The target is a transcriptional regulator from Streptomyces. The site is a largely helical surface of greasy side chains, bordered by charged residues and a loop near the start of the chain.

Target sequence: MAALDDPADPRAVLGAVLNEFLPLDEQRRSALRVFVAYYVRSLTDPALAEVFLHASQPLEQLVAGLIRQAGAAPGVDPGREADLLVSGVTGLGMDVLHGRRTLADVRTTLDHHLDRILPAR

The starting design, an 89-residue minibinder that lays two helices across this site: SKKEEFLEFLKEKFGEVKEEMDKFFAMFVEVPDELDEELDEIEDEEEKELRKEQLKIDVKHMKNFVERFKKLMKDAIEALEEEIEEEEQ

Backbone model:
């Protein structure tokens, strides 16, 4: 994992947080694979469903707050973007696990989106 | 200062995420107890032991992820605290 070069920069912190959910190394790859496998089972298994249920969504709230701190572009809704980013990084990660997309491709897609919603750099 | 405000934001929000991840992992660890009942119904002892071992491996991977994420959060806070201290000299 790349070191956090600027801990006072909310965009850098946001990138580091999102990177923990991508299969950037073998440990993160294994964790994502396990998470996805059990998440899918939870759709039909009530005991597992309770593990994945949460009302407050603190990860999404952290991401939304980081977007606000970084300076969202006019018309951007940080809460809506956070919901998409958290779900989206998982989906992009699954594409990499499958071999459907490369890590470089996924990181480019993510950076492109972040540049669009956080243009004041 | 803006850095001090950001530090307080990180402490608050990272704390909330840590608490939720701890809850998730605690509940995730309990899943094997329920699955053990299903595994005890497997007649082939070799297959049963392989599946029990896989569950232990899965738990270890999720534990590693939770601890890695906690380390990221701790390191970010400590690094920002050090920047603030250096600027106050």
């Amino acid at each position: 994992m790349a070191a956090l070069d600027d801990p006072a920069d909310p965009r850098a912190v946001l990138g580091a947080v999102l990177n923990e959910f991508l299969p950037l190394d073998e440990q993160r790859r294994s964790a994502l694979r396990v998470f996805v496998a059990y998440y899918v089972r939870s759709l039909t298994d009530p005991a597992l469903a309770e593990v994945f249920l949460h009302a407050s969504q603190p990860l999404e709230q952290l991401v939304a707050g980081l977007i606000r701190q970084a300076g969202a572009a006019p018309g951007v809704d940080p809460g809506r973007e956070a919901d998409l980013l958290v779900s989206g990084v998982t989906g992009l990660g699954m594409d990499v696990l499958h071999g459907r997309r490369t890590l470089a491709d996924v990181r480019t897609t993510l950076d492109h989106h972040l540049d669009r919603i956080l243009p004041a750099r | 200062s803006k850095k001090e405000e950001f530090l307080e934001f990180l402490k608050e929000k990272f704390g909330e995420v840590k608490e939720e991840m701890d809850k998730f992992f605690a509940m995730f660890v309990e899943v094997p107890d329920e699955l053990d009942e299903e595994l005890d119904e497997i007649e082939d002892e070799e297959e049963k032991e392989l599946r029990k071992e896989q569950l232990k491996i899965d738990v270890k991977h999720m534990k590693n992820f939770v601890e890695r994420f906690k380390k990221l959060m701790k390191d970010a806070i400590e690094a920002l605290e050090e920047e603030i201290e250096e600027e106050e000299q």

All structures and changes in binding described here are computed, not measured.

## F9N and D58I

With F9N and D58I together, binding would probably be severely compromised. In the binder's first helix, F9 lies against target L62, G65, L66 and Q69, whereas the small, polar asparagine only grazes Q69. In the second helix, I58 still meets target V34 and Y38 but loses the aspartate's hydrogen bond to Y38. Either loss could matter, and both replacements are dropped.

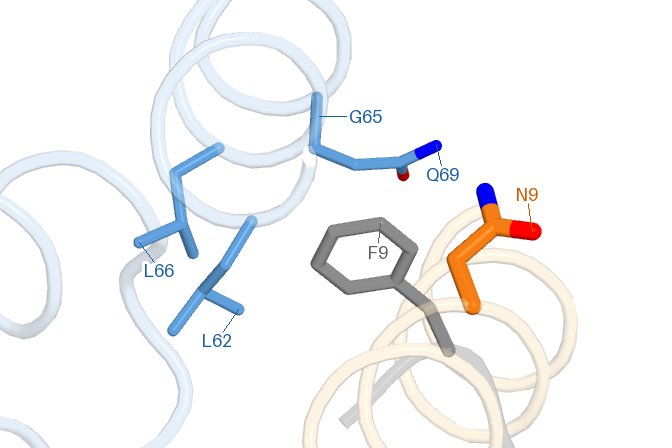
F9N beside target L62, G65, L66 and Q69, with the old side chain gray, the new one orange and target residues blue. Only one of the repeated predictions is pictured each time, with dashes for its possible hydrogen bonds; the description keeps to bonds found in a majority of the models.

## V17I and F28W

Predicted affinity for V17I with F28W is lower. Binder position 17 keeps target P58 and L62, while the larger ring at 28 keeps target Y38 but trades V51 for V34. Other first-helix contacts shift too, suggesting that the added bulk disturbs the fit.

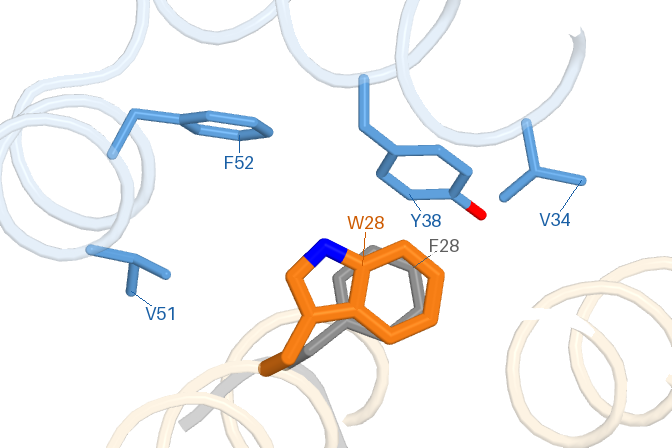
F28W with target V34, Y38, V51 and F52.

## K3Q and L80Y

The K3Q and L80Y variant is predicted to fall far short of the working design. Both positions face the target's early loop. Q3 loses target A8, and Y80 keeps A8 but loses P7. Binder F6 and F9 also shed contacts, so this end of the interface may loosen.

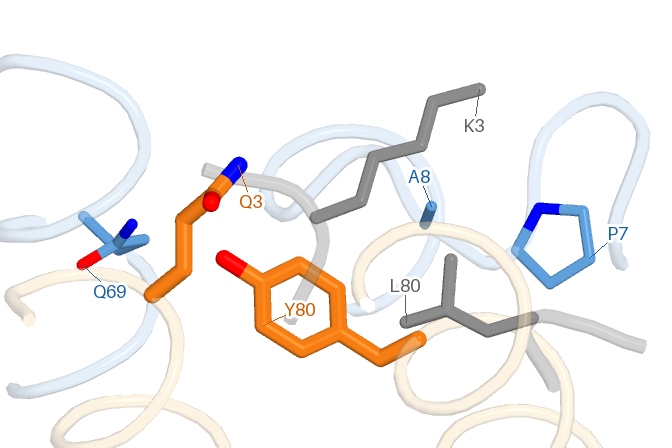
L80Y and K3Q near target P7, A8 and Q69.

## E83D

Introducing E83D is expected to leave binding about the same. Late in the second helix, E83 rests on target P7, near the like-charged D6. The shorter aspartate leaves both and just brushes target A8, so lost packing may offset reduced repulsion. E83 stays.

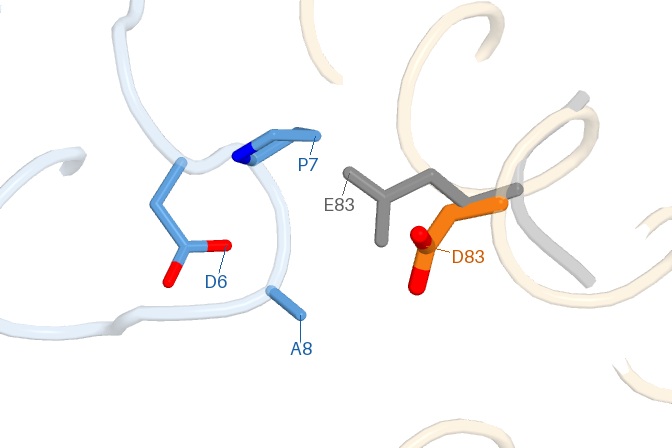
E83D beside target D6, P7 and A8.

## F14P

On its own, F14P appears to strongly disfavor modelled binding. Either side chain touches target L62, but binder M27, V31 and D58 lose packing farther along the interface. Proline lacks a backbone hydrogen-bond donor and may distort the first helix here.

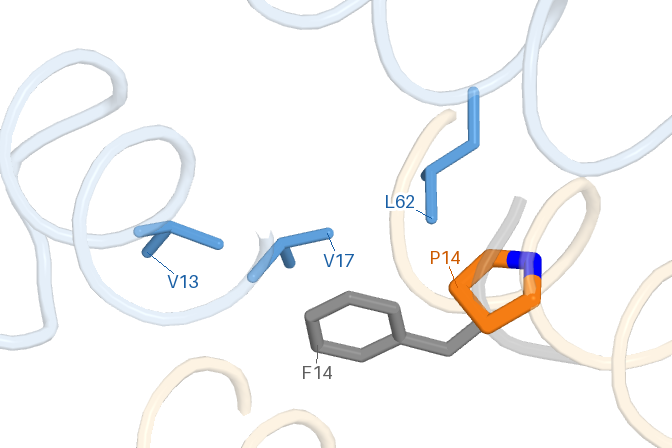
F14P with target V13, V17 and L62.

## L55I

Predicted engagement by the L55I variant is essentially unchanged. This second-helix leucine leans on target Y38, which isoleucine hardly reaches, so the contact seems dispensable. The starting sequence remains the working design.

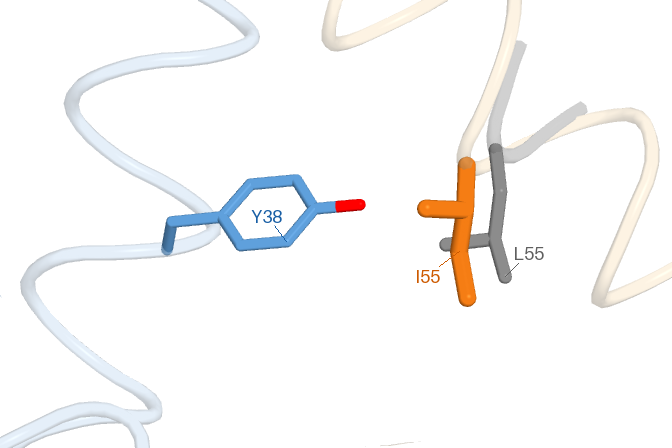
L55I beside target Y38.

## V29A and P32L

With V29A and P32L, predicted binding improves. Binder position 29 has no lasting target contact before or after. P32 has none either, but L32 reaches target Y38, and neighboring binder V31 gains target A47. Leucine suits an aromatic face, and removing proline may steady the first helix, though neither replacement is tested alone. Both enter the working design.

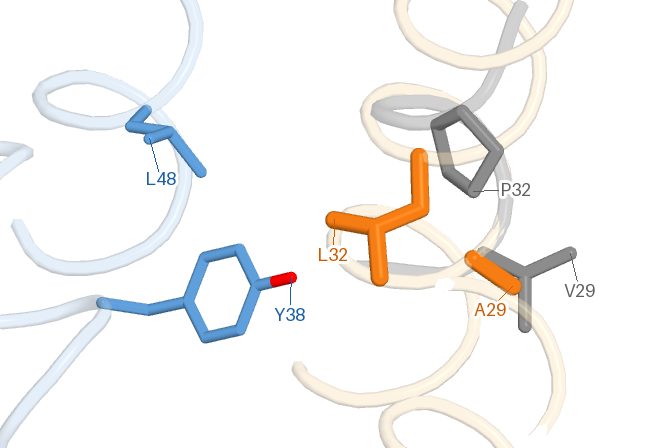
P32L and V29A with target Y38 and L48.

## V17W and F69Y

Computed affinity for V17W with F69Y is reduced. W17 keeps target P58 but loses L62. On the second helix, Y69 retains target V17, E20 and F21, reaches L59 and hydrogen-bonds to the V17 backbone. A bulky tryptophan or a partly buried hydroxyl may cost more than that bond returns. Neither is kept.

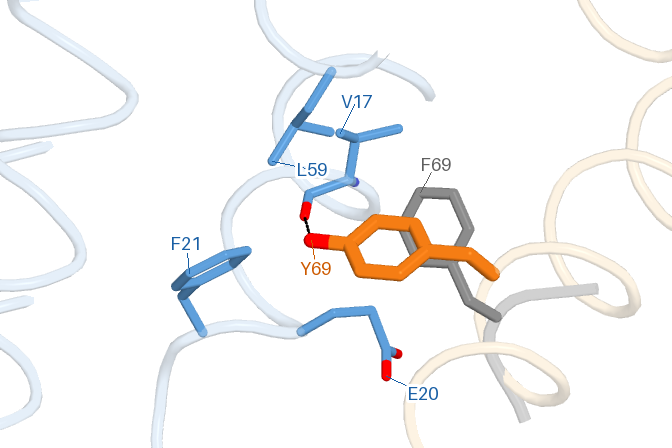
F69Y among target V17, E20, F21 and L59.

## M27K

M27K is predicted to roughly match the working design. The first-helix methionine touches target E50 and V51. Lysine keeps only V51, forming no salt bridge with E50 despite its opposite charge, while binder F28 gains target F52. M27 stays.

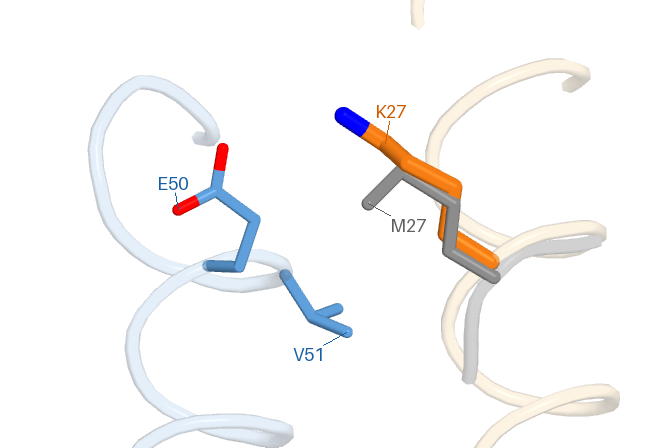
M27K beside target E50 and V51.

## F6Y

Introducing F6Y is expected to leave binding intact. Early in the first helix, the ring keeps target A8, P10 and Q69 but loses the greasy V13 and L66. The remaining aromatic packing may suffice, but tyrosine is not adopted.

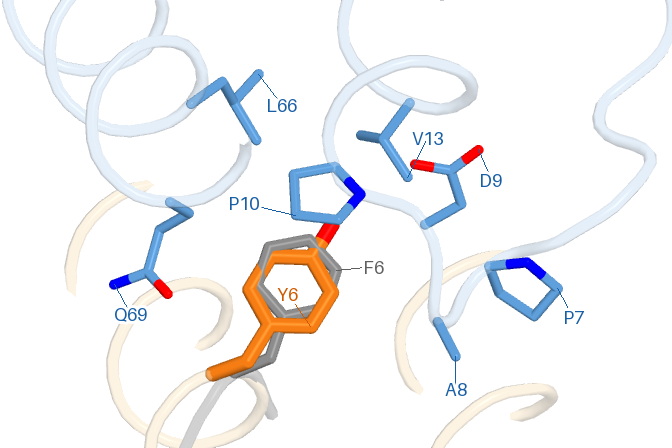
F6Y with target A8, P10, V13, L66 and Q69.

## L55K and M62L

Together, L55K and M62L appear neutral for predicted binding. Binder position 55 only skims target Y38 either way. L62 on the binder keeps target V34 and exchanges F35 for A31, while binder F24 picks up F35, perhaps compensating. The pair is set aside.

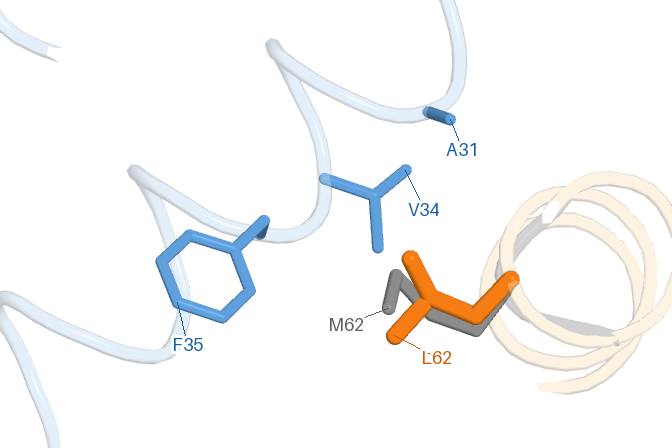
M62L against target A31, V34 and F35.

## A76I

Modelled engagement by the A76I variant strengthens. The second-helix alanine scarcely reaches target L4 and P7, whereas isoleucine settles against target A3 and V13, plausibly filling spare room. Elsewhere, binder R68 gains a hydrogen bond to target Q27, and binder E83 no longer sits near the like-charged target D6. A76I joins the working design.

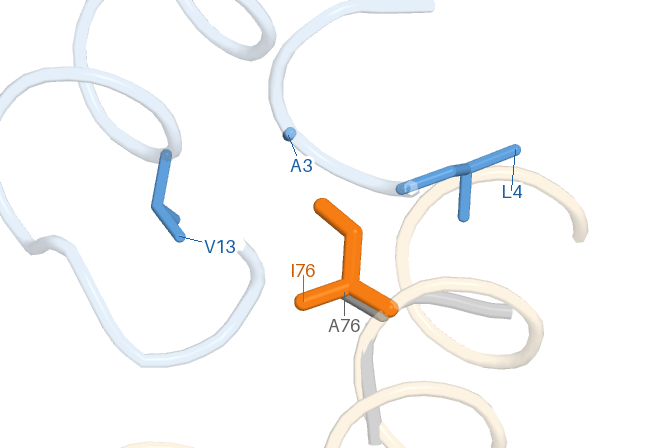
A76I with target A3, L4 and V13.

## L55Y

With L55Y, predicted binding would be much the same. Tyrosine makes fuller contact with target Y38 than leucine does, yet brings no clear gain, again suggesting a tolerant position. L55 stays.

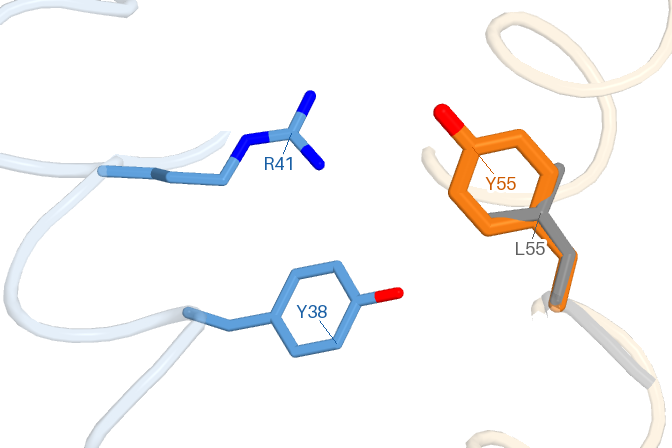
L55Y near target Y38 and R41.

## F24Y

Predicted affinity for F24Y is about level. Either first-helix ring covers target V51, F52 and A55, so the hydroxyl seems to be accommodated, although binder M62 loses target F35. F24 is retained.

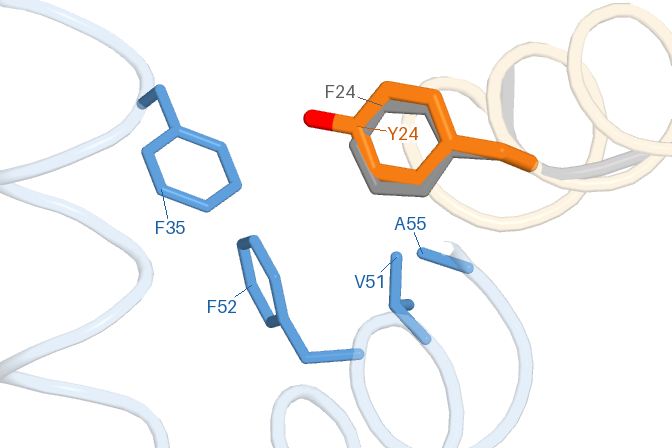
F24Y among target F35, V51, F52 and A55.

## I76K

I76K is computed to perform about as well as the working design. Lysine gives up target A3 and V13 and only brushes D5, P7 and A16. These contacts do not explain the tie, which cautions against assuming that this position must be hydrophobic. I76 stays.

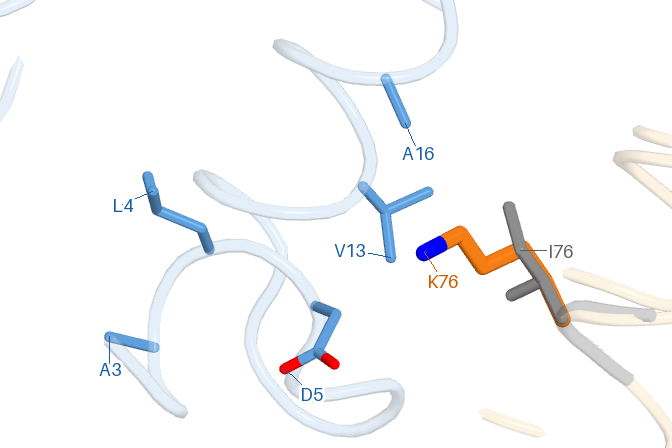
I76K with target A3, L4, D5, V13 and A16.

## E20R and L80N

Introducing E20R and L80N is expected to change binding little. Binder position 20 touches target A55 and P58 with either charge. N80 loses target A8 but adds a hydrogen bond to the P7 backbone, possibly an even trade. Neither is carried forward.

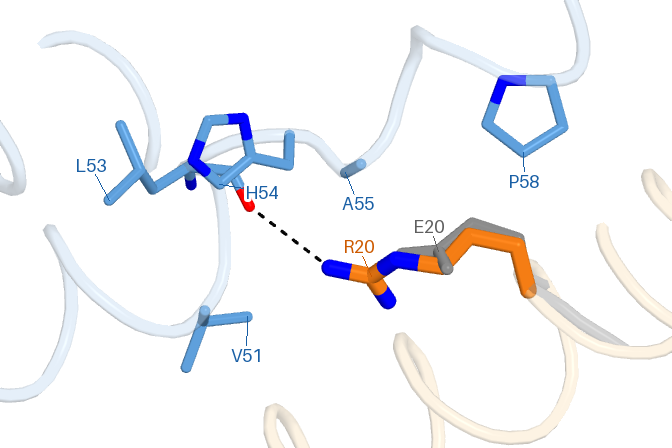
E20R near target V51, L53, H54, A55 and P58.

## E20S

Alone, E20S appears neutral for modelled binding. The serine keeps target P58 and replaces packing against A55 with a hydrogen bond to its backbone. Neither length nor charge seems critical here, and the binder keeps E20.

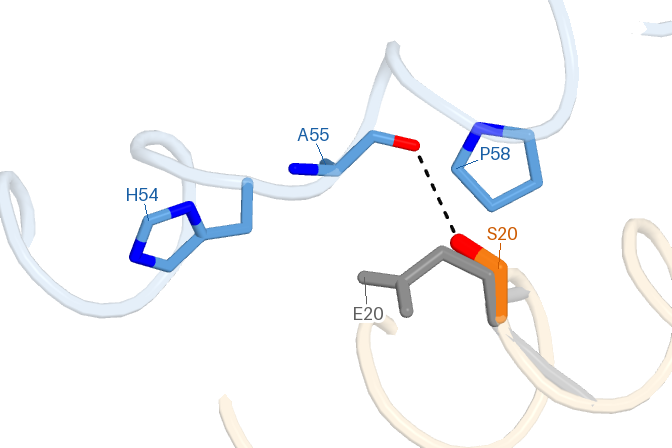
E20S beside target H54, A55 and P58.

## K13P

Predicted engagement by the K13P variant holds roughly steady. Proline touches target L62 as lysine does, though binder F9 loses that contact. The first helix apparently tolerates proline better here than at 14, for reasons the contacts leave unclear. K13 stays.

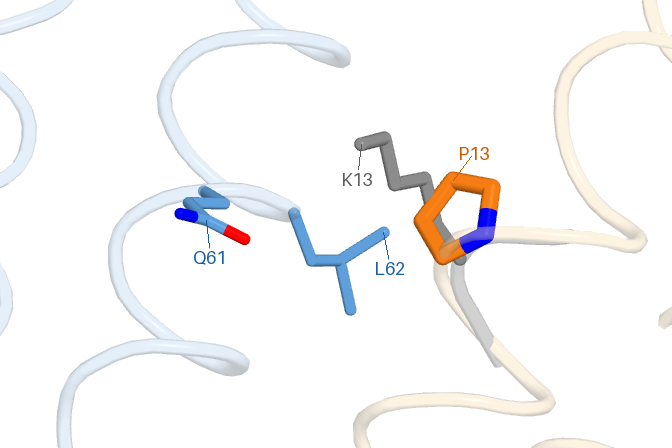
K13P with target Q61 and L62.

## The final design

The best design carries V29A, P32L and A76I. It is predicted to bind far better than the start, with a confidently modelled interface.

Final sequence: SKKEEFLEFLKEKFGEVKEEMDKFFAMFAEVLDELDEELDEIEDEEEKELRKEQLKIDVKHMKNFVERFKKLMKDIIEALEEEIEEEEQ

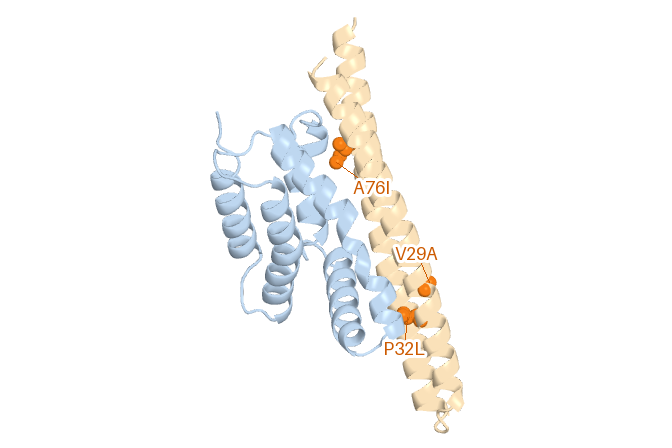
The final complex, with the target pale blue, the binder pale orange and side chains that differ from the start as orange spheres.

## What this target wants

The predictions favor a long hydrophobic face. Binder F6 and F9 cover the patch around target L66, while binder F14 and V17 meet target L62. Binder F24 sits on target V51 and F52, and binder F65 and F69 share target F21. Polar links complete the interface: binder D58 hydrogen-bonds to target Y38, and binder R68 forms salt bridges with target E20 and D25.

On the binder, the favored additions are leucine at 32, paired with alanine at 29, and a side chain larger than alanine at 76, where isoleucine and lysine fare similarly. Positions 20 and 55 accept varied chemistry, and 6 and 24 accept tyrosine.

The predictions argue against proline at 14 and against the pairs F9N with D58I, K3Q with L80Y, V17I with F28W, and V17W with F69Y. Blame within each pair is unresolved, so the cautious choice keeps phenylalanine at 9, 28 and 69, aspartate at 58, lysine at 3 and a compact valine at 17, and avoids a large ring at 80.